The target is a carbonic anhydrase from the Parcubacteria group, possibly a single domain of it: MKKHTCKNFIIHCIDFRFQKAHEELISKLGINYGDFDRVAVAGGAGNFEQLRTHAEISNRLHDTDTVILTIHEDCGAGAKKEDFTKAKEIANEFFSQVKLVHINLDGSIEEL

The starting binder is an antibody Fv: VH: QVQLVQSGAEVKKPGASVKLSCKASGYTGEFAQIHWVRQAPGQSLEWLGWIVLDFPGFQYSQKFQDRVTITRDTSARTSYMELSSLRSGDTAVYFCARDLNPESRDYLEYWGKGTLVTVSS VL: DIQMTQSPDSLAVSLGERATINCKSSQSITRKKGKGNRIAWYQQKPGQPPKVLIYWFDKLESGVPDRFSASGSGTDFTLTISSLQAADVAVYYCHQYYPFPFTFGQGTKVEIK

The two are predicted to dock like this:
Amino acid sequence: MKKHTCKNFIIHCIDFRFQKAHEELISKLGINYGDFDRVAVAGGAGNFEQLRTHAEISNRLHDTDTVILTIHEDCGAGAKKEDFTKAKEIANEFFSQVKLVHINLDGSIEEL
Amino acid sequence: QVQLVQSGAEVKKPGASVKLSCKASGYTGEFAQIHWVRQAPGQSLEWLGWIVLDFPGFQYSQKFQDRVTITRDTSARTSYMELSSLRSGDTAVYFCARDLNPESRDYLEYWGKGTLVTVSS
Amino acid sequence: DIQMTQSPDSLAVSLGERATINCKSSQSITRKKGKGNRIAWYQQKPGQPPKVLIYWFDKLESGVPDRFSASGSGTDFTLTISSLQAADVAVYYCHQYYPFPFTFGQGTKVEIK
Repeated sequence: MKKHTCKNFIIHCIDFRFQKAHEELISKLGINYGDFDRVAVAGGAGNFEQLRTHAEISNRLHDTDTVILTIHEDCGAGAKKEDFTKAKEIANEFFSQVKLVHINLDGSIEEL
Repeated sequence: QVQLVQSGAEVKKPGASVKLSCKASGYTGEFAQIHWVRQAPGQSLEWLGWIVLDFPGFQYSQKFQDRVTITRDTSARTSYMELSSLRSGDTAVYFCARDLNPESRDYLEYWGKGTLVTVSS
Repeated sequence: DIQMTQSPDSLAVSLGERATINCKSSQSITRKKGKGNRIAWYQQKPGQPPKVLIYWFDKLESGVPDRFSASGSGTDFTLTISSLQAADVAVYYCHQYYPFPFTFGQGTKVEIK
């Protein structure tokens, strides 16, 4: 079977206010269309169950090896910046490279 | 540059506790892990656990979880490691160390000079 | 837990000769074929903390001489010093940094013959 692969896995929140910031992040990181899996879930990377589930699938099926973990300010699902401590440990089960990104209400992108 | 400054040598009797400190100076990422690793004389390195200084988060080695407590003082940029119910086998140099790249799981790049703890009657 | 077993426990090598240290993990430490091996090699001299030589399986740390190299496959890993120098007298440890707990080999003492 021909492998279909991409390098990056990106998880972010469903919150509509941050759509432009997510596009800016992908551009800033130099990630091209066709070279990432994308998951939107309530809480983004702070949704540990969904992070683990989709990280396993993305790594296994598409051979992704870099993850971009995002959490935004004022998350209605309760995700907070401190959730990156656990989120990065989950991500390290599957990926060699982990990037932590916090997105503020004004749309500014904080690479941690 | 990241520097880890550890507290001075300790001599303790069996059954006592010891609390060691590790102050991190220079740039340290908010999610960087401070690890505690010990080395008994003539023996290999043994991992005790880690803590994050800026946020809740820690993990203890299962072997030591009943006797080790790793804490922090965020404003002082200091981690503490306390080992209780000391016995002669706990005589070792206790290092603190920090990972190179706090975003990804990385090897331990920055090491303190170590603190000798001697447990003798 | 992943055990790291080194061989030999000690090694005496003439100056300028090759030194070879082996390390075996009790199970695979990578989630992908031939990728993501989180193995490092440390050098430790008396009274000093460990110093990293090699990380991510075979990558040489900045400032480390190129006579140091690492190789391996599966669960078997090797550190090689191609031409031993006096400054290389030390104890060498292999280290896996995935998963927790972090584990280290028991060490290999390298001496001049």

The site on the target takes in a helical stretch from K81 to E93, the loop and strand that follow through L100, the chain's end at E110 and L112, and a patch from N59 to D65. Antibody residues are numbered sequentially along each chain. Every structure and binding effect here, however plausible, is computed rather than measured. Each mutant is made from, and compared with, the best design so far, called the template.

Is there any binding benefit from heavy-chain D99G, which removes a CDR-H3 aspartate that only grazes target K88? None: it is predicted to be a severe liability, and the mutant has no reliable pose. So faint a contact hardly explains the loss. The aspartate may instead hold the loop in shape, where glycine would let it flex.

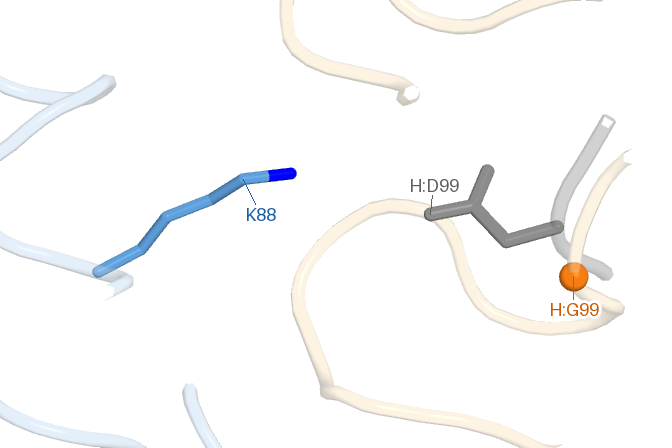
Heavy-chain D99G beside target K88, with the old side chain in gray, the new one in orange and target residues in blue. In every panel, a dashed line is a polar contact in that particular model; the text goes by what most predictions agree on, which may be fewer bonds.

Heavy-chain E30, in CDR-H1, forms a salt bridge with target K81 but also lies near the like-charged E110. Which word fits the E30R mutant's binding, stronger or weaker? Much weaker, by prediction, with no trustworthy placement on the target. Arginine could suit E110, but it puts a positive charge beside K81, and the salt bridge appears to matter more.

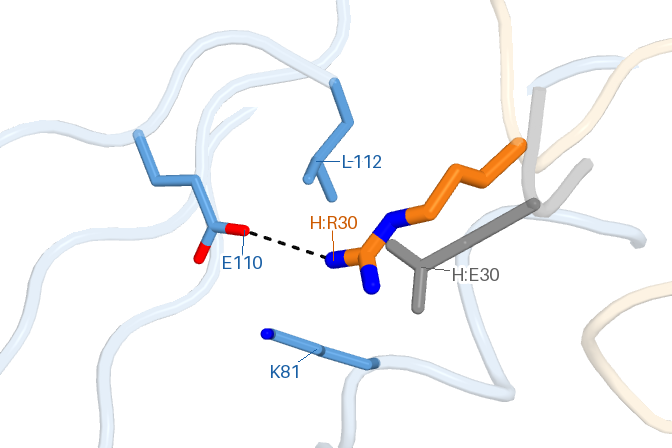
Heavy-chain E30R with target K81, E110 and L112.

Does binding survive heavy-chain E103N, at a CDR-H3 glutamate that rests against target L100 and L112? Yes, and it is predicted to improve greatly. The asparagine keeps the L100 contact, hydrogen-bonds to the backbone of L112, and uses its own backbone to bond with target N92. Heavy-chain F31 also gains packing against target K88. A neutral amide probably sits better than an acid among leucines and near the target's negatively charged C-terminus. This mutant becomes the template.

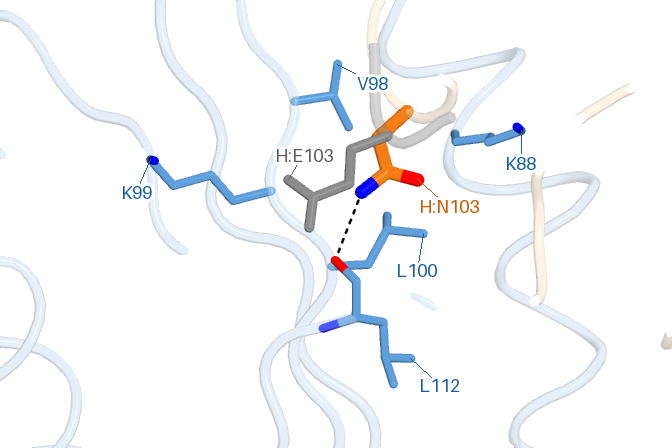
Heavy-chain E103N with target K88, V98, K99, L100 and L112.

Light-chain K32, in CDR-L1, forms a salt bridge with target D63 in the starting design but has no lasting contact in the present template. How does the K32R mutant bind by comparison? It is predicted to bind more tightly. The arginine just brushes target N59 and R60. Its broader, flat tip may settle better on that helix, though such light contacts explain little. The edit is carried forward.

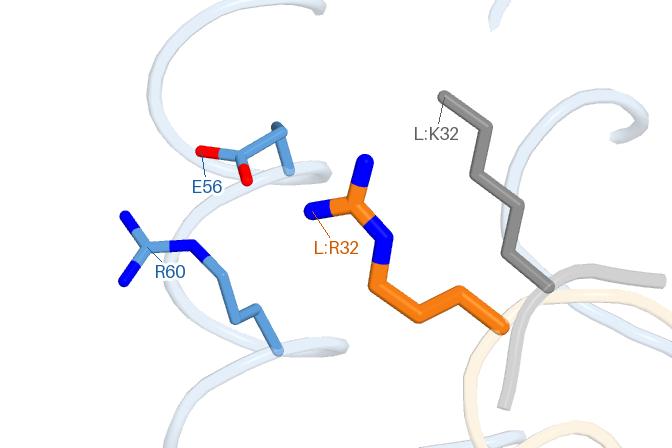
Light-chain K32R with target E56 and R60.

Does any benefit come from light-chain K33N, next along CDR-L1, where the lysine has no settled partner on the target? No benefit and no harm are predicted. The asparagine makes only glancing contact with target N59, so neither side chain seems to contribute much at this stage. The template keeps its lysine.

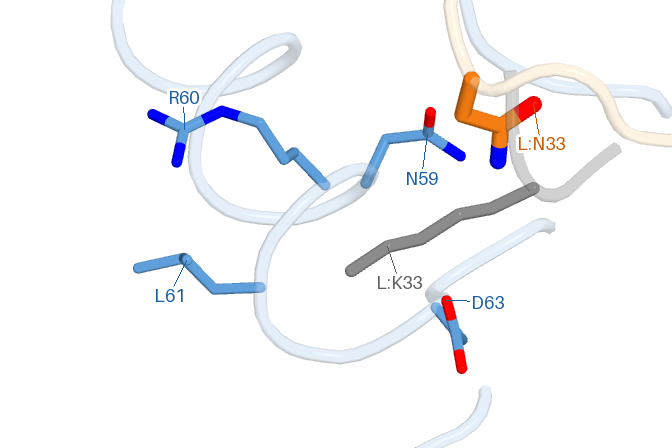
Light-chain K33N with target N59, R60, L61 and D63.

Heavy-chain R105, in CDR-H3, forms a salt bridge with target E89, lies against N92 and hydrogen-bonds to it through its own backbone. Is binding stronger or weaker with R105V? Far weaker, in the prediction, and no dependable pose emerges. Valine has neither the charge nor the reach to pair with E89, which is the likely cause.

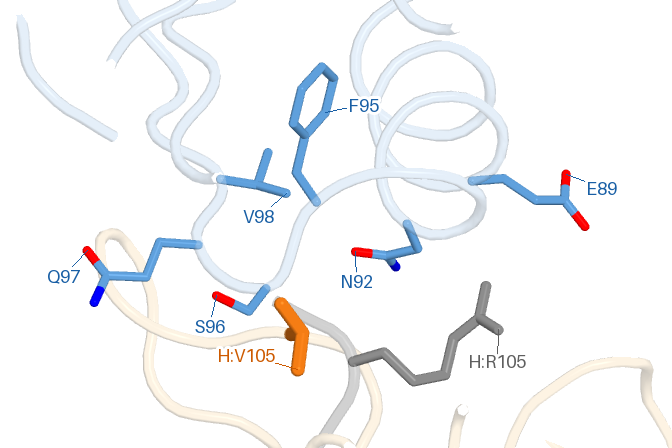
Heavy-chain R105V with target E89, N92, F95, S96, Q97 and V98.

Does binding stay intact when heavy-chain P102N and R105V are combined with light-chain G36K? In CDR-H3, the backbone of P102 hydrogen-bonds to target K88 and R105 holds E89 and N92, while G36 in CDR-L1 has no regular contact.

No, predicted binding weakens sharply. N102 merely skims target V98 and L112, V105 retains only packing on N92, and K36 finds no partner. Heavy-chain F31 loses its contact with target K81 and its backbone bond to K88, and heavy-chain Q33 switches from target E89 to K88. R105V does badly enough alone to account for the result, so the other edits cannot be judged here.

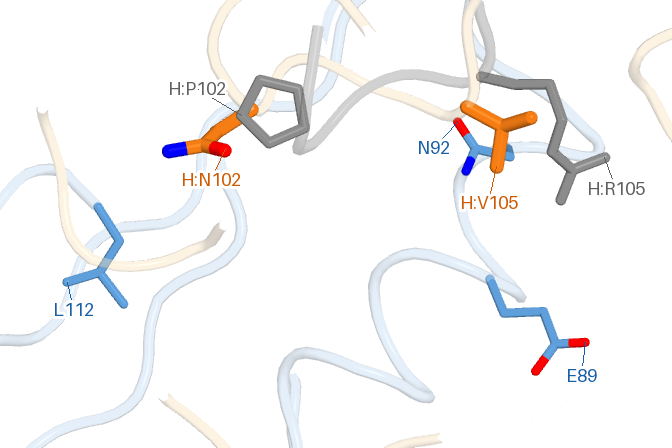
Heavy-chain R105V and P102N with target E89, N92 and L112.

How does a mutant carrying heavy-chain P102N with light-chain R31L and G34K compare with the template? P102 has its backbone bond to target K88. In CDR-L1, R31 forms a salt bridge with target D65 and hydrogen-bonds to S96 and the backbone of F94, while G34 makes no consistent contact.

It is predicted to bind much more weakly, in a shifted pose. The backbone of N102 bonds to target K99, L31 scarcely reaches N92 and E93, and K34 stays free. Heavy-chain F31 and Q33 lose the same contacts as in the previous mutant. Since both mutants carry P102N, a CDR-H3 loosened by the loss of proline is a reasonable suspect, although that edit is never tested alone.

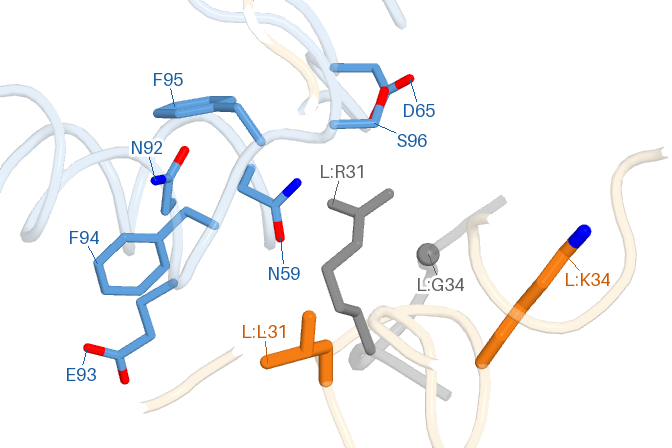
Light-chain R31L and G34K with target N59, D65, N92, E93, F94, F95 and S96.

Is there a benefit from light-chain R31L and G34K together with light-chain P99S? R31 again starts out engaging target D65, F94 and S96, while neither G34 nor P99, in CDR-L3, keeps up a contact.

Yes, a predicted benefit, and all three edits enter the template. L31 lies against target S96, K34 and S99 have no stable partners, and light-chain R38 picks up a hydrogen bond to target N92. No single edit can take the credit, but the polar contacts of R31 are evidently dispensable in this setting. The result also adds to the suspicion that P102N harms the previous mutant.

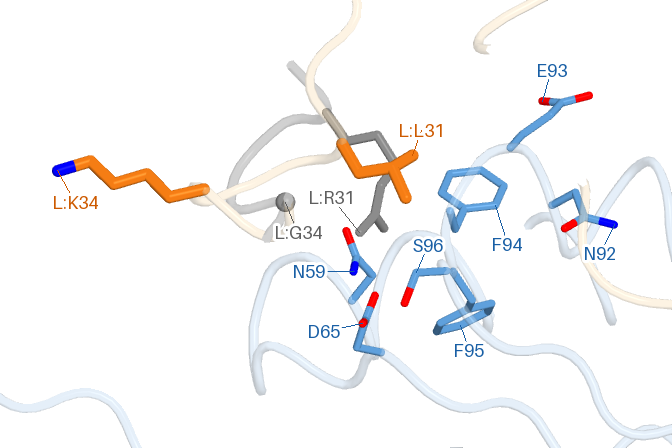
Light-chain R31L and G34K with target N59, D65, N92, E93, F94, F95 and S96.

Which word suits binding after heavy-chain E30K, F31A and N103Y, stronger or weaker? E30 pairs with target K81, and N103 engages N92, L100 and L112. F31, in CDR-H1, nestles among target K81, E82, F84, T85, K88, L100 and L112.

Weaker, by a wide predicted margin, and the binder moves on the target. K30 and A31 touch only L112, while Y103 lies against T66, Q97 and K99. Heavy-chain Q33 and W50 both lose target E89. Reversing a charge, removing a well-enclosed ring and enlarging the asparagine could each do damage, and their shares cannot be separated.

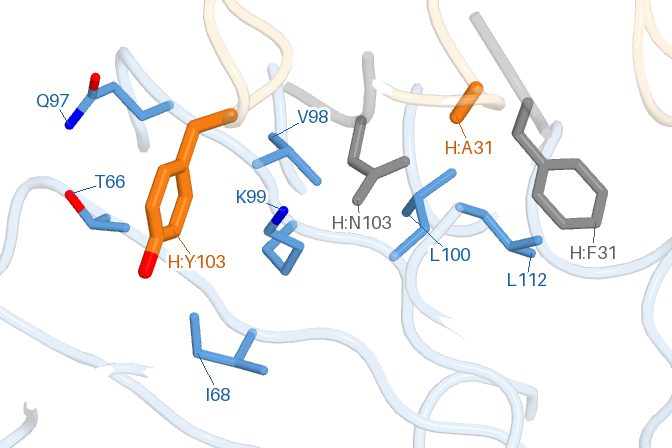
Heavy-chain F31A and N103Y with target T66, I68, Q97, V98, K99, L100 and L112, the template being laid onto the mutant's pose.

Does binding survive heavy-chain R105S, which puts a small polar residue in place of the arginine that grips target E89 and N92? No, it is predicted to fall steeply, and the pose becomes uncertain. Serine does as poorly as valine, suggesting that the position needs arginine's length and positive charge, and that polarity alone is not enough.

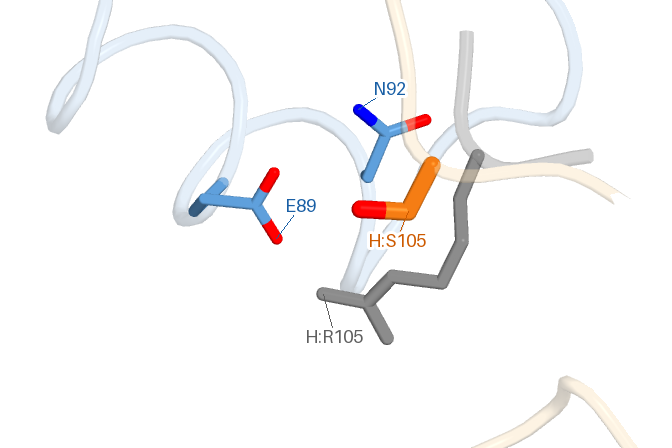
Heavy-chain R105S with target E89 and N92, the mutant being laid onto the template's pose.

How does binding compare with the template's after heavy-chain F55L plus light-chain L31G and F100I? F55, in CDR-H2, leans on target K81 and E82, L31 rests on S96, and F100, in CDR-L3, is at the very edge of contact with E89.

The mutant is expected to bind far more weakly and has no convincing pose. Two aromatic rings and a leucine side chain go at once, so lost packing is plausible, but no one edit can be blamed.

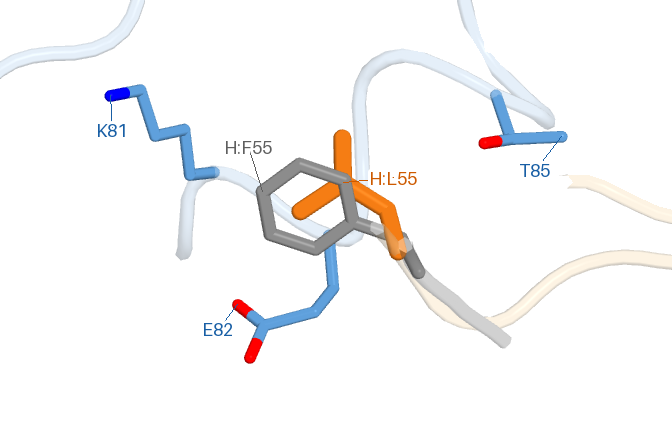
Heavy-chain F55L with target K81, E82 and T85.

Does light-chain F100S alone bring any benefit, replacing the ring that lightly brushes target E89? None: the prediction makes it a major liability. The serine has no persistent target contact, but that small difference does not explain so large a loss. This part of CDR-L3 usually packs against the heavy chain, so the ring may support the binding loops from beneath. Isoleucine may have supported them poorly too.

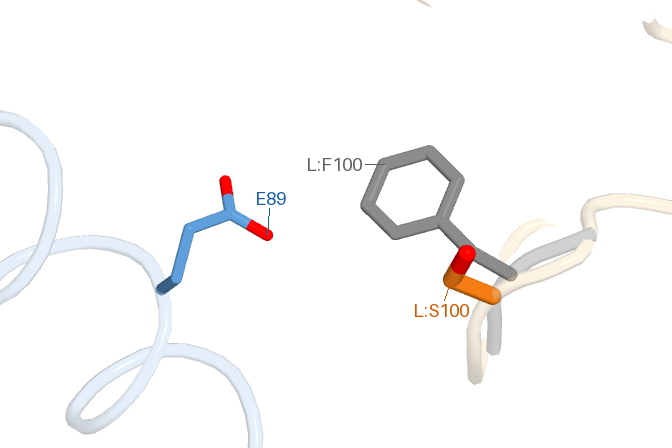
Light-chain F100S with target E89.

Is binding stronger or weaker with heavy-chain F55H, at the phenylalanine lying against target K81 and E82? Neither; the predictions are about equal. Histidine keeps the contact with E82 and gives up K81, suggesting that a smaller, more polar ring serves about as well here. The template keeps its phenylalanine.

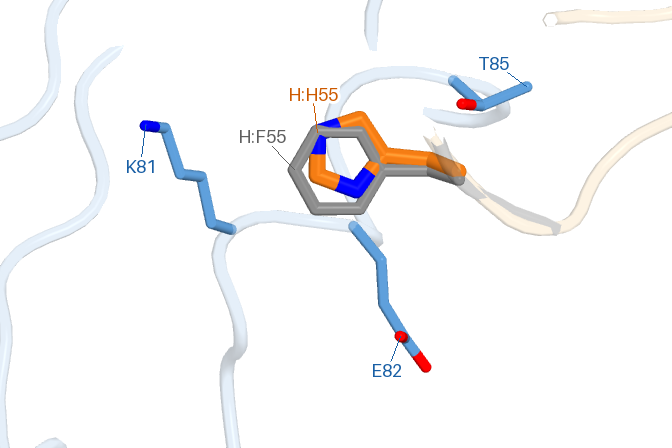
Heavy-chain F55H with target K81, E82 and T85.

The best design overall carries heavy-chain E103N and light-chain R31L, K32R, G34K and P99S. It is predicted to bind far better than the starting design, with a confidently modelled interface.

Its sequence is: VH: QVQLVQSGAEVKKPGASVKLSCKASGYTGEFAQIHWVRQAPGQSLEWLGWIVLDFPGFQYSQKFQDRVTITRDTSARTSYMELSSLRSGDTAVYFCARDLNPNSRDYLEYWGKGTLVTVSS VL: DIQMTQSPDSLAVSLGERATINCKSSQSITLRKKKGNRIAWYQQKPGQPPKVLIYWFDKLESGVPDRFSASGSGTDFTLTISSLQAADVAVYYCHQYYSFPFTFGQGTKVEIK

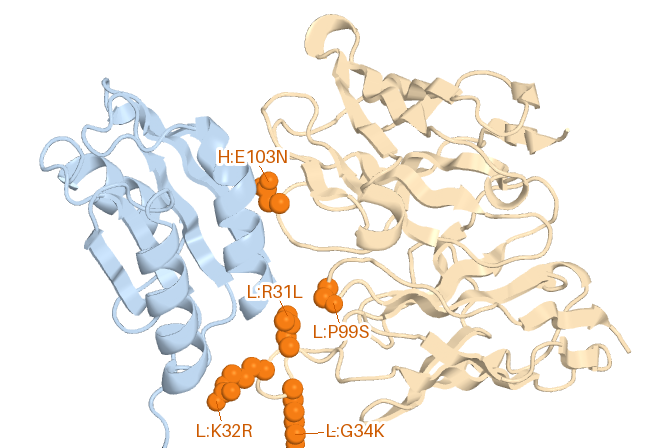
The whole final complex, with the target in pale blue, the binder in pale orange and the side chains that differ from the start as orange spheres.

What, then, does this target want from a binder? The predictions favor a heavy chain that grips the helix running from target K81 to E93. That means an acid at position 30 for K81, a long, positive arginine at 105 for E89, and a neutral amide at 103 beside L100 and L112. The contacts also argue for a large aromatic at 31, with Q33 and W50 meeting target E89, while either phenylalanine or histidine serves at 55.

On the light chain, the predictions favor arginine at 32 against target R60 and accept leucine at 31 against S96. In the final model, light-chain R38 bonds to target N92, and K33 and K35 pair with target D63 and D65, although K33 was replaceable when tested.

The edits to avoid are a positive charge at heavy-chain 30, a short side chain at heavy-chain 105 and, less certainly, loss of the proline at heavy-chain 102. The predictions also favor keeping heavy-chain D99 and light-chain F100, which hardly meet the target but may shape the loops that do.